Editing a minibinder against an archaeal nascent polypeptide-associated complex protein

The target was the nascent polypeptide-associated complex protein of Pyrococcus abyssi: MMPMNPKQLKKLMKQLDMKQLDGVKEVIIKLENKEIVIKEPVVTVIRAMGEKMYQIAGGTEEERVVLKISEEDIKLVMEQAGVDYETAKKALEEAGGDLAEAILRLTDQ

The starting design was a 78-residue minibinder: GIYHFTYELRRGGEPDRVINSREVDDDDLKESRRVALIIDLAALEMMLEGRPLGDYEPESVRRAIEEVRRALEELEAQ

A model of the two together, with the target as the first chain:
């Protein structure tokens, strides 16, 4: 059963302010360990009841894994492989954050 | 935090995922969710009345309305 009667709903519909945003290139939703990127969506801003909402429709959606490399991980690779900061960081990025693999790559001739 | 409610509308036989996002007040989460769902419902009903329909199939809009109404009923039952 609907919590709002039909007359209240129709009144709200007349008070909605919906505006489409022009020129949206992308929307990025940043999550703990990934990003959802929506390219060229239609974005509408909806204002009602003192609130603002964004409606995102269409577009091309893709996910990107966000690689988090800590300073502690970089320092460990520096110490174990005997390399400088930038070399250790690059090795960790190439190894997808895997410490053992990063060290192995740097020490495997 | 941020509240998301997602439903599917169809246009020319193709699915188009619609994501409604808003920031909610952590102190009154139920009321914030209720307000968001009511606004979603009103927007979907406007689509059925032809403004702005955006070429969505009316059947898919009606299905989305049912999903929003069901979500409101579940929220009110808590």
């Amino acid at each position: 059963m609907m919590p709002m009667n039909p007359k209240q709903l129709k009144k709200l519909m007349k008070q909605l302010d919906m505006k489409q945003l022009d020129g949206v290139k992308e929307v990025i939703i940043k999550l703990e360990n990934k990003e959802i990127v929506i390219k060229e969506p239609v974005v509408t801003v909806i204002r009602a009841m003192g609130e603002k909402m964004y409606q995102i429709a269409g577009g091309t959606e893709e996910e990107r894994v966000v690689l988090k490399i800590s300073e502690e991980d970089i320092k460990l690779v520096m110490e174990q492989a005997g390399v400088d900061y930038e070399t250790a960081k690059k090795a960790l990025e190439e190894a997808g954050g895997d410490l053992a693999e990063a060290i192995l790559r740097l020490t495997d001739q | 935090g941020i509240y998301h409610f997602t439903y599917e509308l169809r246009r020319g036989g193709e699915p188009d995922r619609v994501i409604n996002s808003r920031e909610v007040d952590d102190d009154d989460l139920k009321e914030s969710r209720r307000v968001a769902l009511i606004i979603d419902l009103a927007a979907l009903e406007m689509m059925l009345e032809g403004r702005p329909l955006g070429d969505y199939e009316p059947e898919s809009v009606r299905r989305a309305i049912e999903e929003v109404r069901r979500a409101l009923e579940e929220l009110e039952a808590q």

The site combined a helical stretch of the target, including Leu9, Leu12 and Met13, with strands carrying Ile29, Ile46 and Glu51 through Ala57. All structures and binding changes here came from a prediction model's assessment of each variant, and none was measured. Each mutant was compared with the parent sequence, meaning the best design up to that point.

The first mutant had leucine in place of Ala42, in the binder's first helix. The starting design could not be placed reliably on the target, so its residues had no known partners. The edit was predicted to be harmless but no real gain, and was not kept. Leucine lay against target Leu9, Leu12, Met13 and Leu16, a greasy patch that apparently accepted the bulk without rewarding it.

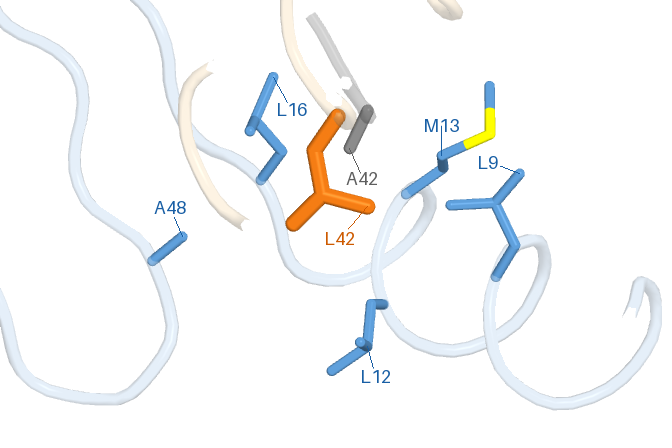
Leucine (orange) in place of Ala42 (gray), with target Leu9, Leu12, Met13 and Leu16 in blue. Only one of the repeated predictions is pictured each time, with dashes for its possible hydrogen bonds; the text goes by what most predictions agree on, which may be fewer bonds.

Next door in the helix, aspartate went in place of Leu41. This mutant was predicted to bind worse. Its placement stayed uncertain, so no contact explained the cost of trading a hydrophobic side chain for a charge.

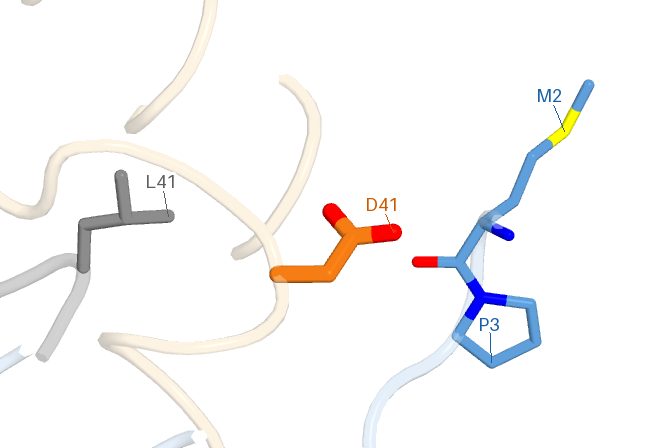
Aspartate in place of Leu41, with the old binder overlaid on the new pose, near target Met2 and Pro3.

Asparagine in place of Asp16 removed a charge from the binder's second strand while keeping the shape. The predicted effect was negative, with no dependable structure to show why.

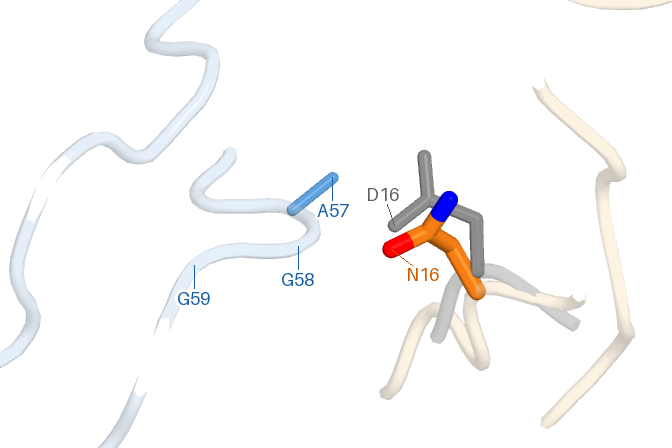
Asparagine in place of Asp16, beside target Ala57, Gly58 and Gly59.

Leucine in place of Ala36 enlarged a side chain on the first helix. It was predicted to impair binding. Crowding was one possibility, though the complex remained unresolved.

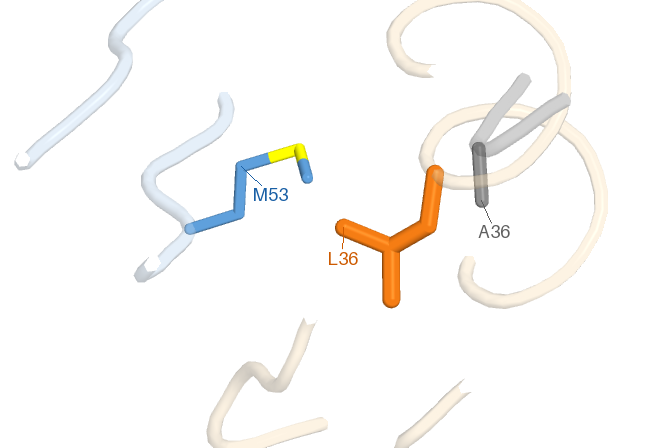
Leucine in place of Ala36, with target Met53.

Proline in place of Arg17, in the second strand, was predicted to be harmful. There were no trustworthy contacts to inspect, but proline lacks a backbone amide hydrogen and may have distorted the strand.

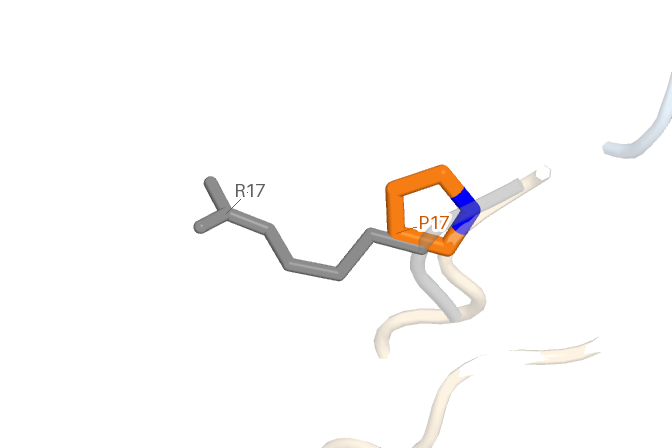
Proline in place of Arg17, with the old binder overlaid on the new pose and no target residue close enough to draw.

Tyrosine in place of Ala36 brought an aromatic ring to the helix. The mutant was predicted to bind worse, and its position was again unclear. Together with the leucine result, this suggested limited room at position 36.

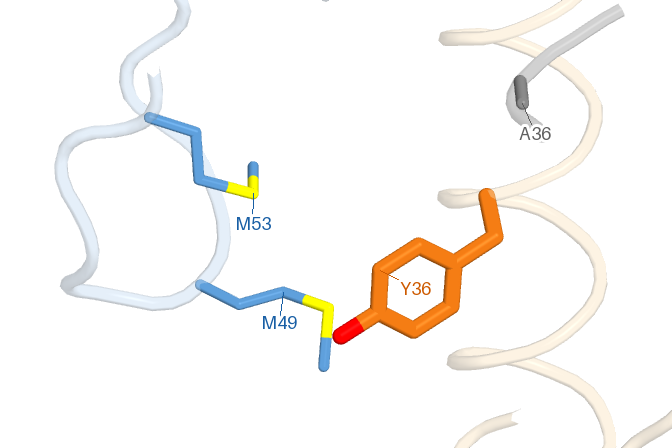
Tyrosine in place of Ala36, with target Met49 and Met53.

Glutamine in place of Leu41 made that helix position polar but uncharged. The predicted effect was negative. No reliable interface emerged, but charge alone now seemed unlikely to explain the aspartate result.

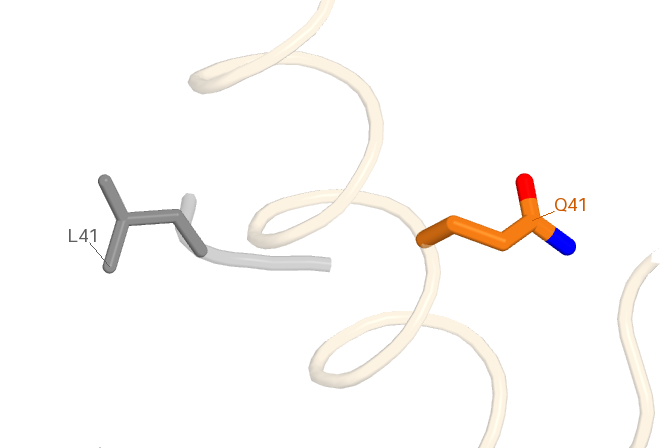
Glutamine in place of Leu41, with the old binder overlaid on the new pose and no target residue within drawing range.

Alanine in place of Ile39 trimmed a branched helix side chain to a methyl group. This was predicted to impair binding, perhaps through lost hydrophobic surface, although the binder's placement was too doubtful to tell.

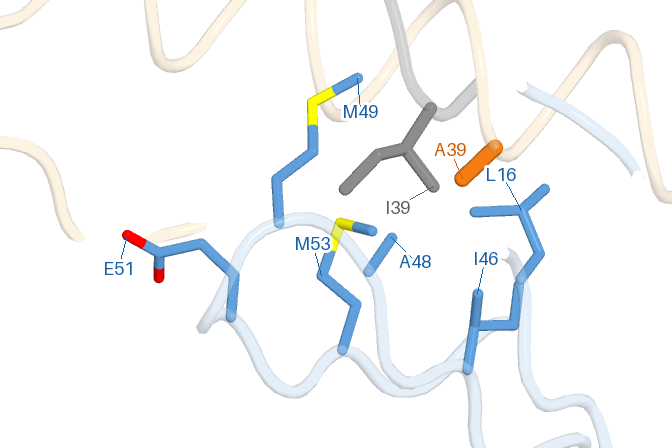
Alanine in place of Ile39, with target Ile46, Ala48, Met49 and Met53 among the residues shown.

Asparagine in place of Leu41, a helix edit of roughly equal size, was predicted to be harmful and left the complex unsettled. All three polar replacements had fared worse, implying that this position needed leucine's hydrophobic character.

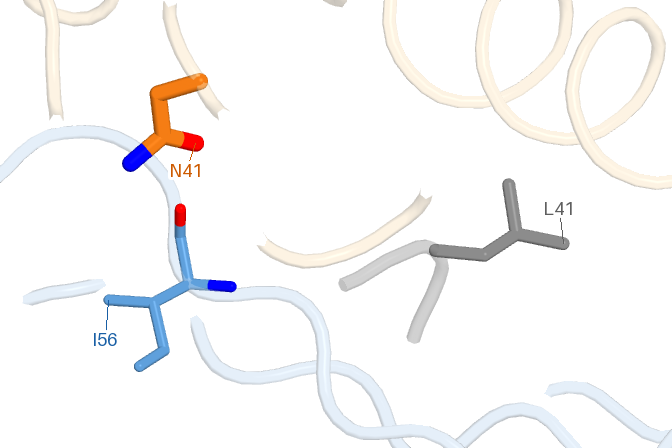
Asparagine in place of Leu41, with the old binder overlaid on the new pose, near target Ile56.

Glycine in place of Asn20 removed a side chain from the second strand. The mutant was predicted to bind worse. Its contacts were uncertain, but glycine's flexibility could have loosened the strand.

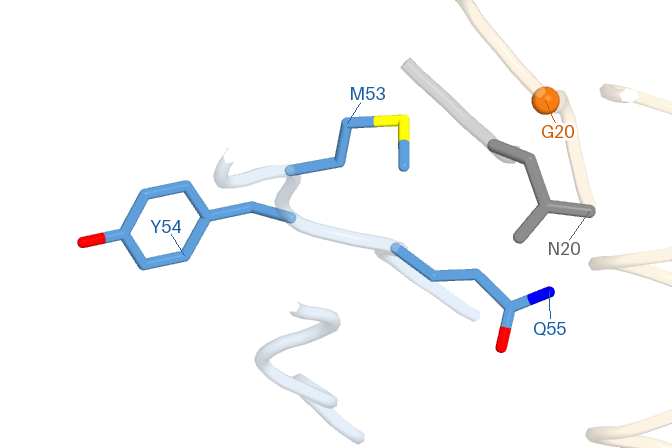
Glycine in place of Asn20, beside target Met53, Tyr54 and Gln55.

One step along that strand, valine went in place of Ser21, which likewise had no established partner. This mutant was predicted to bind far better and became the parent sequence. Val21 nestled against target Ile29 and Ile56, and its backbone formed a hydrogen bond with that of target Tyr54. Valine favors extended strands and is nonpolar, so it probably helped pair the two proteins' strands while covering the neighboring isoleucines.

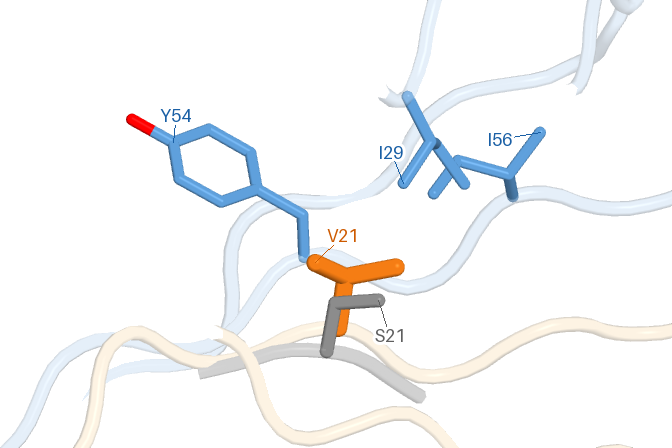
Valine in place of Ser21, with target Ile29, Tyr54 and Ile56.

Glutamate in place of Val21 then put a charge where valine had met those isoleucines. The predicted effect was strongly negative, and valine stayed. The backbone bond to target Tyr54 survived, but the contacts with Ile29 and Ile56 vanished, as did the packing of binder Arg17 against target Glu61 and binder Ile19 against target Ile38. Backbone pairing was apparently not enough: like serine, glutamate offered a poor match for this oily surface.

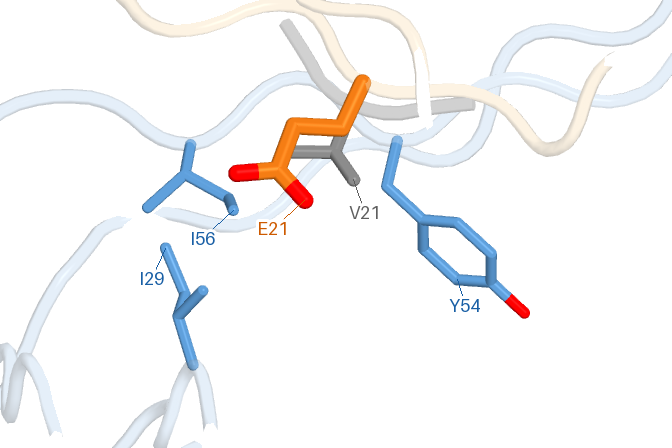
Glutamate in place of Val21, with target Ile29, Tyr54 and Ile56.

In the binder's first strand, leucine went in place of Tyr7, which had only grazed target Gln55. The edit was predicted to impair binding and was dropped. Leucine found no lasting partner. Binder Leu72 gained contact with target Met4, while binder Arg17 and Glu76 lost their packing against target Glu61 and Met1, respectively. Tyrosine's reach and hydroxyl group may have mattered more than its light contact suggested.

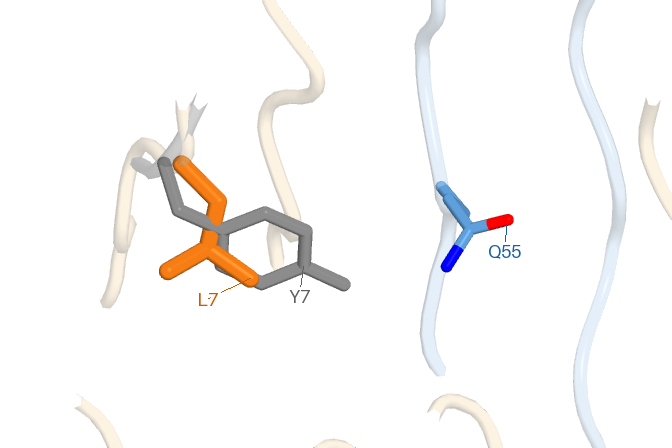
Leucine in place of Tyr7, with target Gln55.

Methionine in place of Asp40 changed a first-helix residue that rested against target Met53. It was predicted to improve binding, and joined Val21 in the parent sequence. Met40 touched the same target methionine, probably a better partner for a flexible nonpolar chain than for a carboxylate. Nearby, binder Val35 gained contact with target Glu51, and binder Ile39 with target Ile46. Some strand packing was lost, between binder Arg17, Val18 and Asn20 and target Glu61, Ala57 and Gln55, respectively.

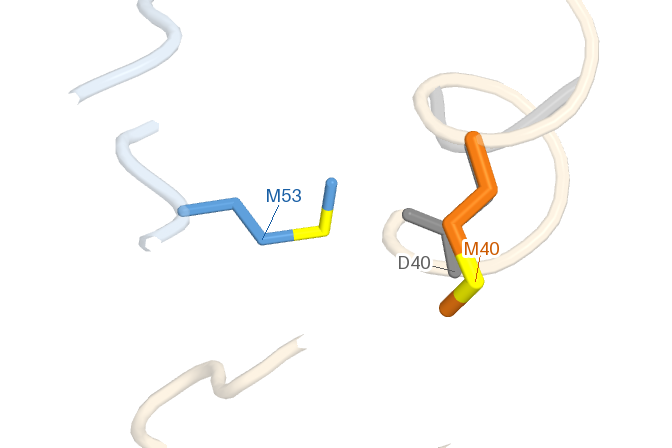
Methionine in place of Asp40, with target Met53.

Lysine in place of Arg34 altered a helix position with no consistent target contact. The predicted effect was neutral, and the parent sequence stood. Lysine found no steady partner either, which may explain why the two positive residues were interchangeable. Elsewhere, binder Arg69 met target Met2, and binder Ile2 left target Leu31.

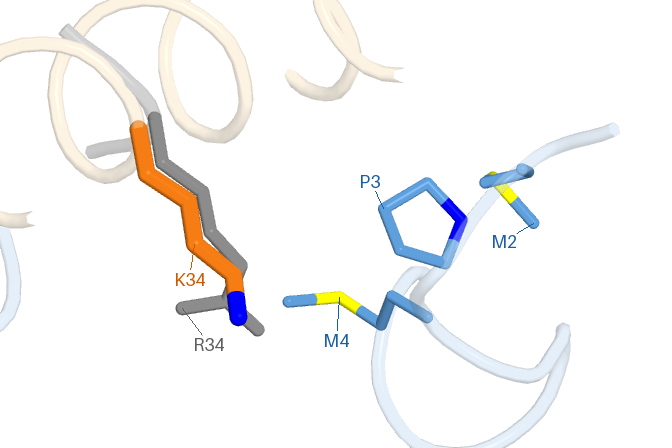
Lysine in place of Arg34, with target Met2, Pro3 and Met4.

Farther along the helix, aspartate went in place of Glu49, which leaned on target Met13. This mutant was predicted to bind about as well and was not carried forward. The shorter acid still reached Met13, so the extra length seemed dispensable.

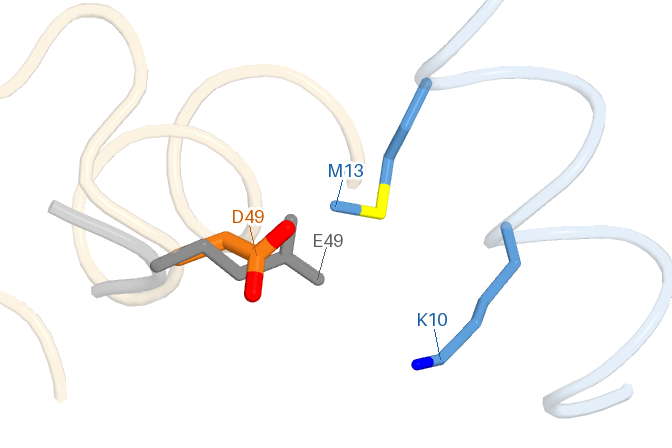
Aspartate in place of Glu49, with target Lys10 and Met13.

Threonine in place of Glu45 changed another helix residue touching target Met13. The edit was predicted to be harmless, without displacing the parent sequence. Threonine reached both Leu9 and Met13 of the target, but binder Glu49 lost its contact with Met13, so gain and loss may have cancelled.

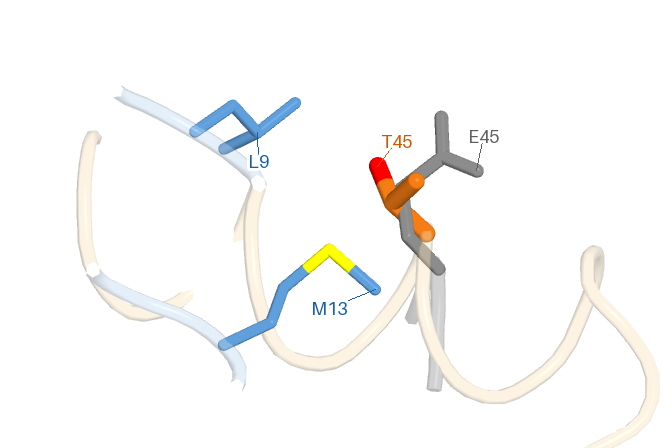
Threonine in place of Glu45, with target Leu9 and Met13.

Serine in place of Ala43 added a hydroxyl where the helix brushed target Leu16, Ile46 and Gln55. Predicted binding was essentially unchanged, and alanine stayed. Serine formed a hydrogen bond to target Gln55, which perhaps only repaid the cost of taking its hydroxyl out of water.

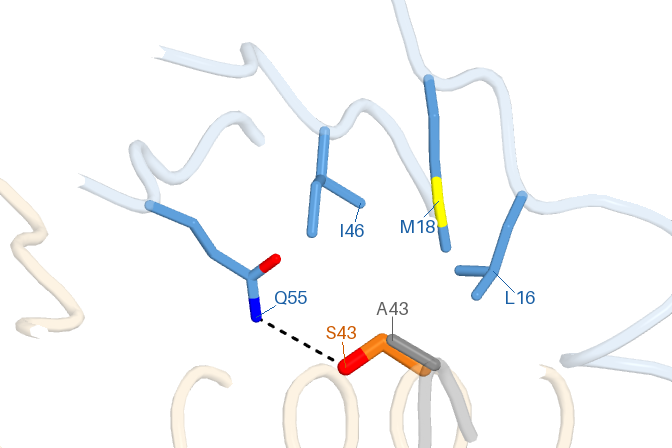
Serine in place of Ala43, with target Leu16, Met18, Ile46 and Gln55.

The best design overall carried valine in place of Ser21 and methionine in place of Asp40. It had a confidently modelled interface and was predicted to bind far better than the start.

Its sequence was: GIYHFTYELRRGGEPDRVINVREVDDDDLKESRRVALIIMLAALEMMLEGRPLGDYEPESVRRAIEEVRRALEELEAQ

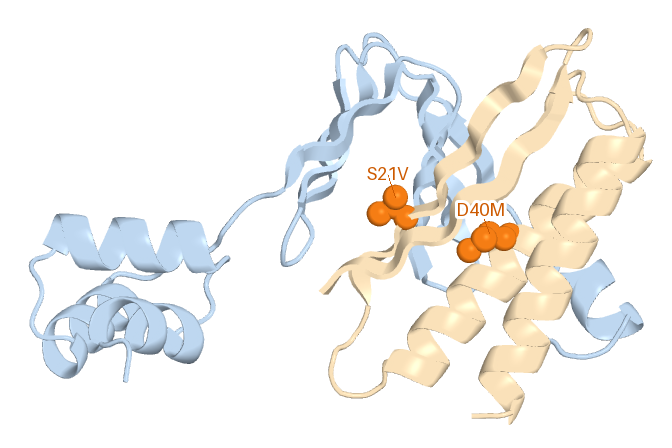
The whole final complex, with the target pale blue, the binder pale orange, and the Val21 and Met40 side chains as orange spheres.

Against this target, the predictions favored a binder that paired one strand with the target's sheet and laid a hydrophobic helix face alongside. Binder Arg17, Ile19 and Val21 made backbone hydrogen bonds to target Gly58, Ile56 and Tyr54, respectively. Position 21 had the largest effect and called for a nonpolar, strand-friendly side chain over target Ile29 and Ile56. Around it, binder Tyr7 and Asn20 hydrogen-bonded to target Gln55, binder Asp16 to the backbone of target Gly58, and binder Arg17 and Arg22 formed salt bridges with target Glu61 and Glu51.

On the helix, the predictions favored hydrophobic residues at positions 39 to 41: Ile39 against target Ile46, Ala48, Met49 and Met53, Met40 against target Met53, and Leu41 against target Leu9. Binder Ala42 and Met46 covered target Met13 and Leu16, and the edits tried at 34, 42, 43, 45 and 49 made little difference. The binder choices to avoid were polar residues at 21, aspartate at 40 and leucine at 7. Judging from the less certain early complexes, so were polar residues at 41, bulk at 36, alanine at 39, asparagine at 16, and proline at 17 or glycine at 20 in the pairing strand.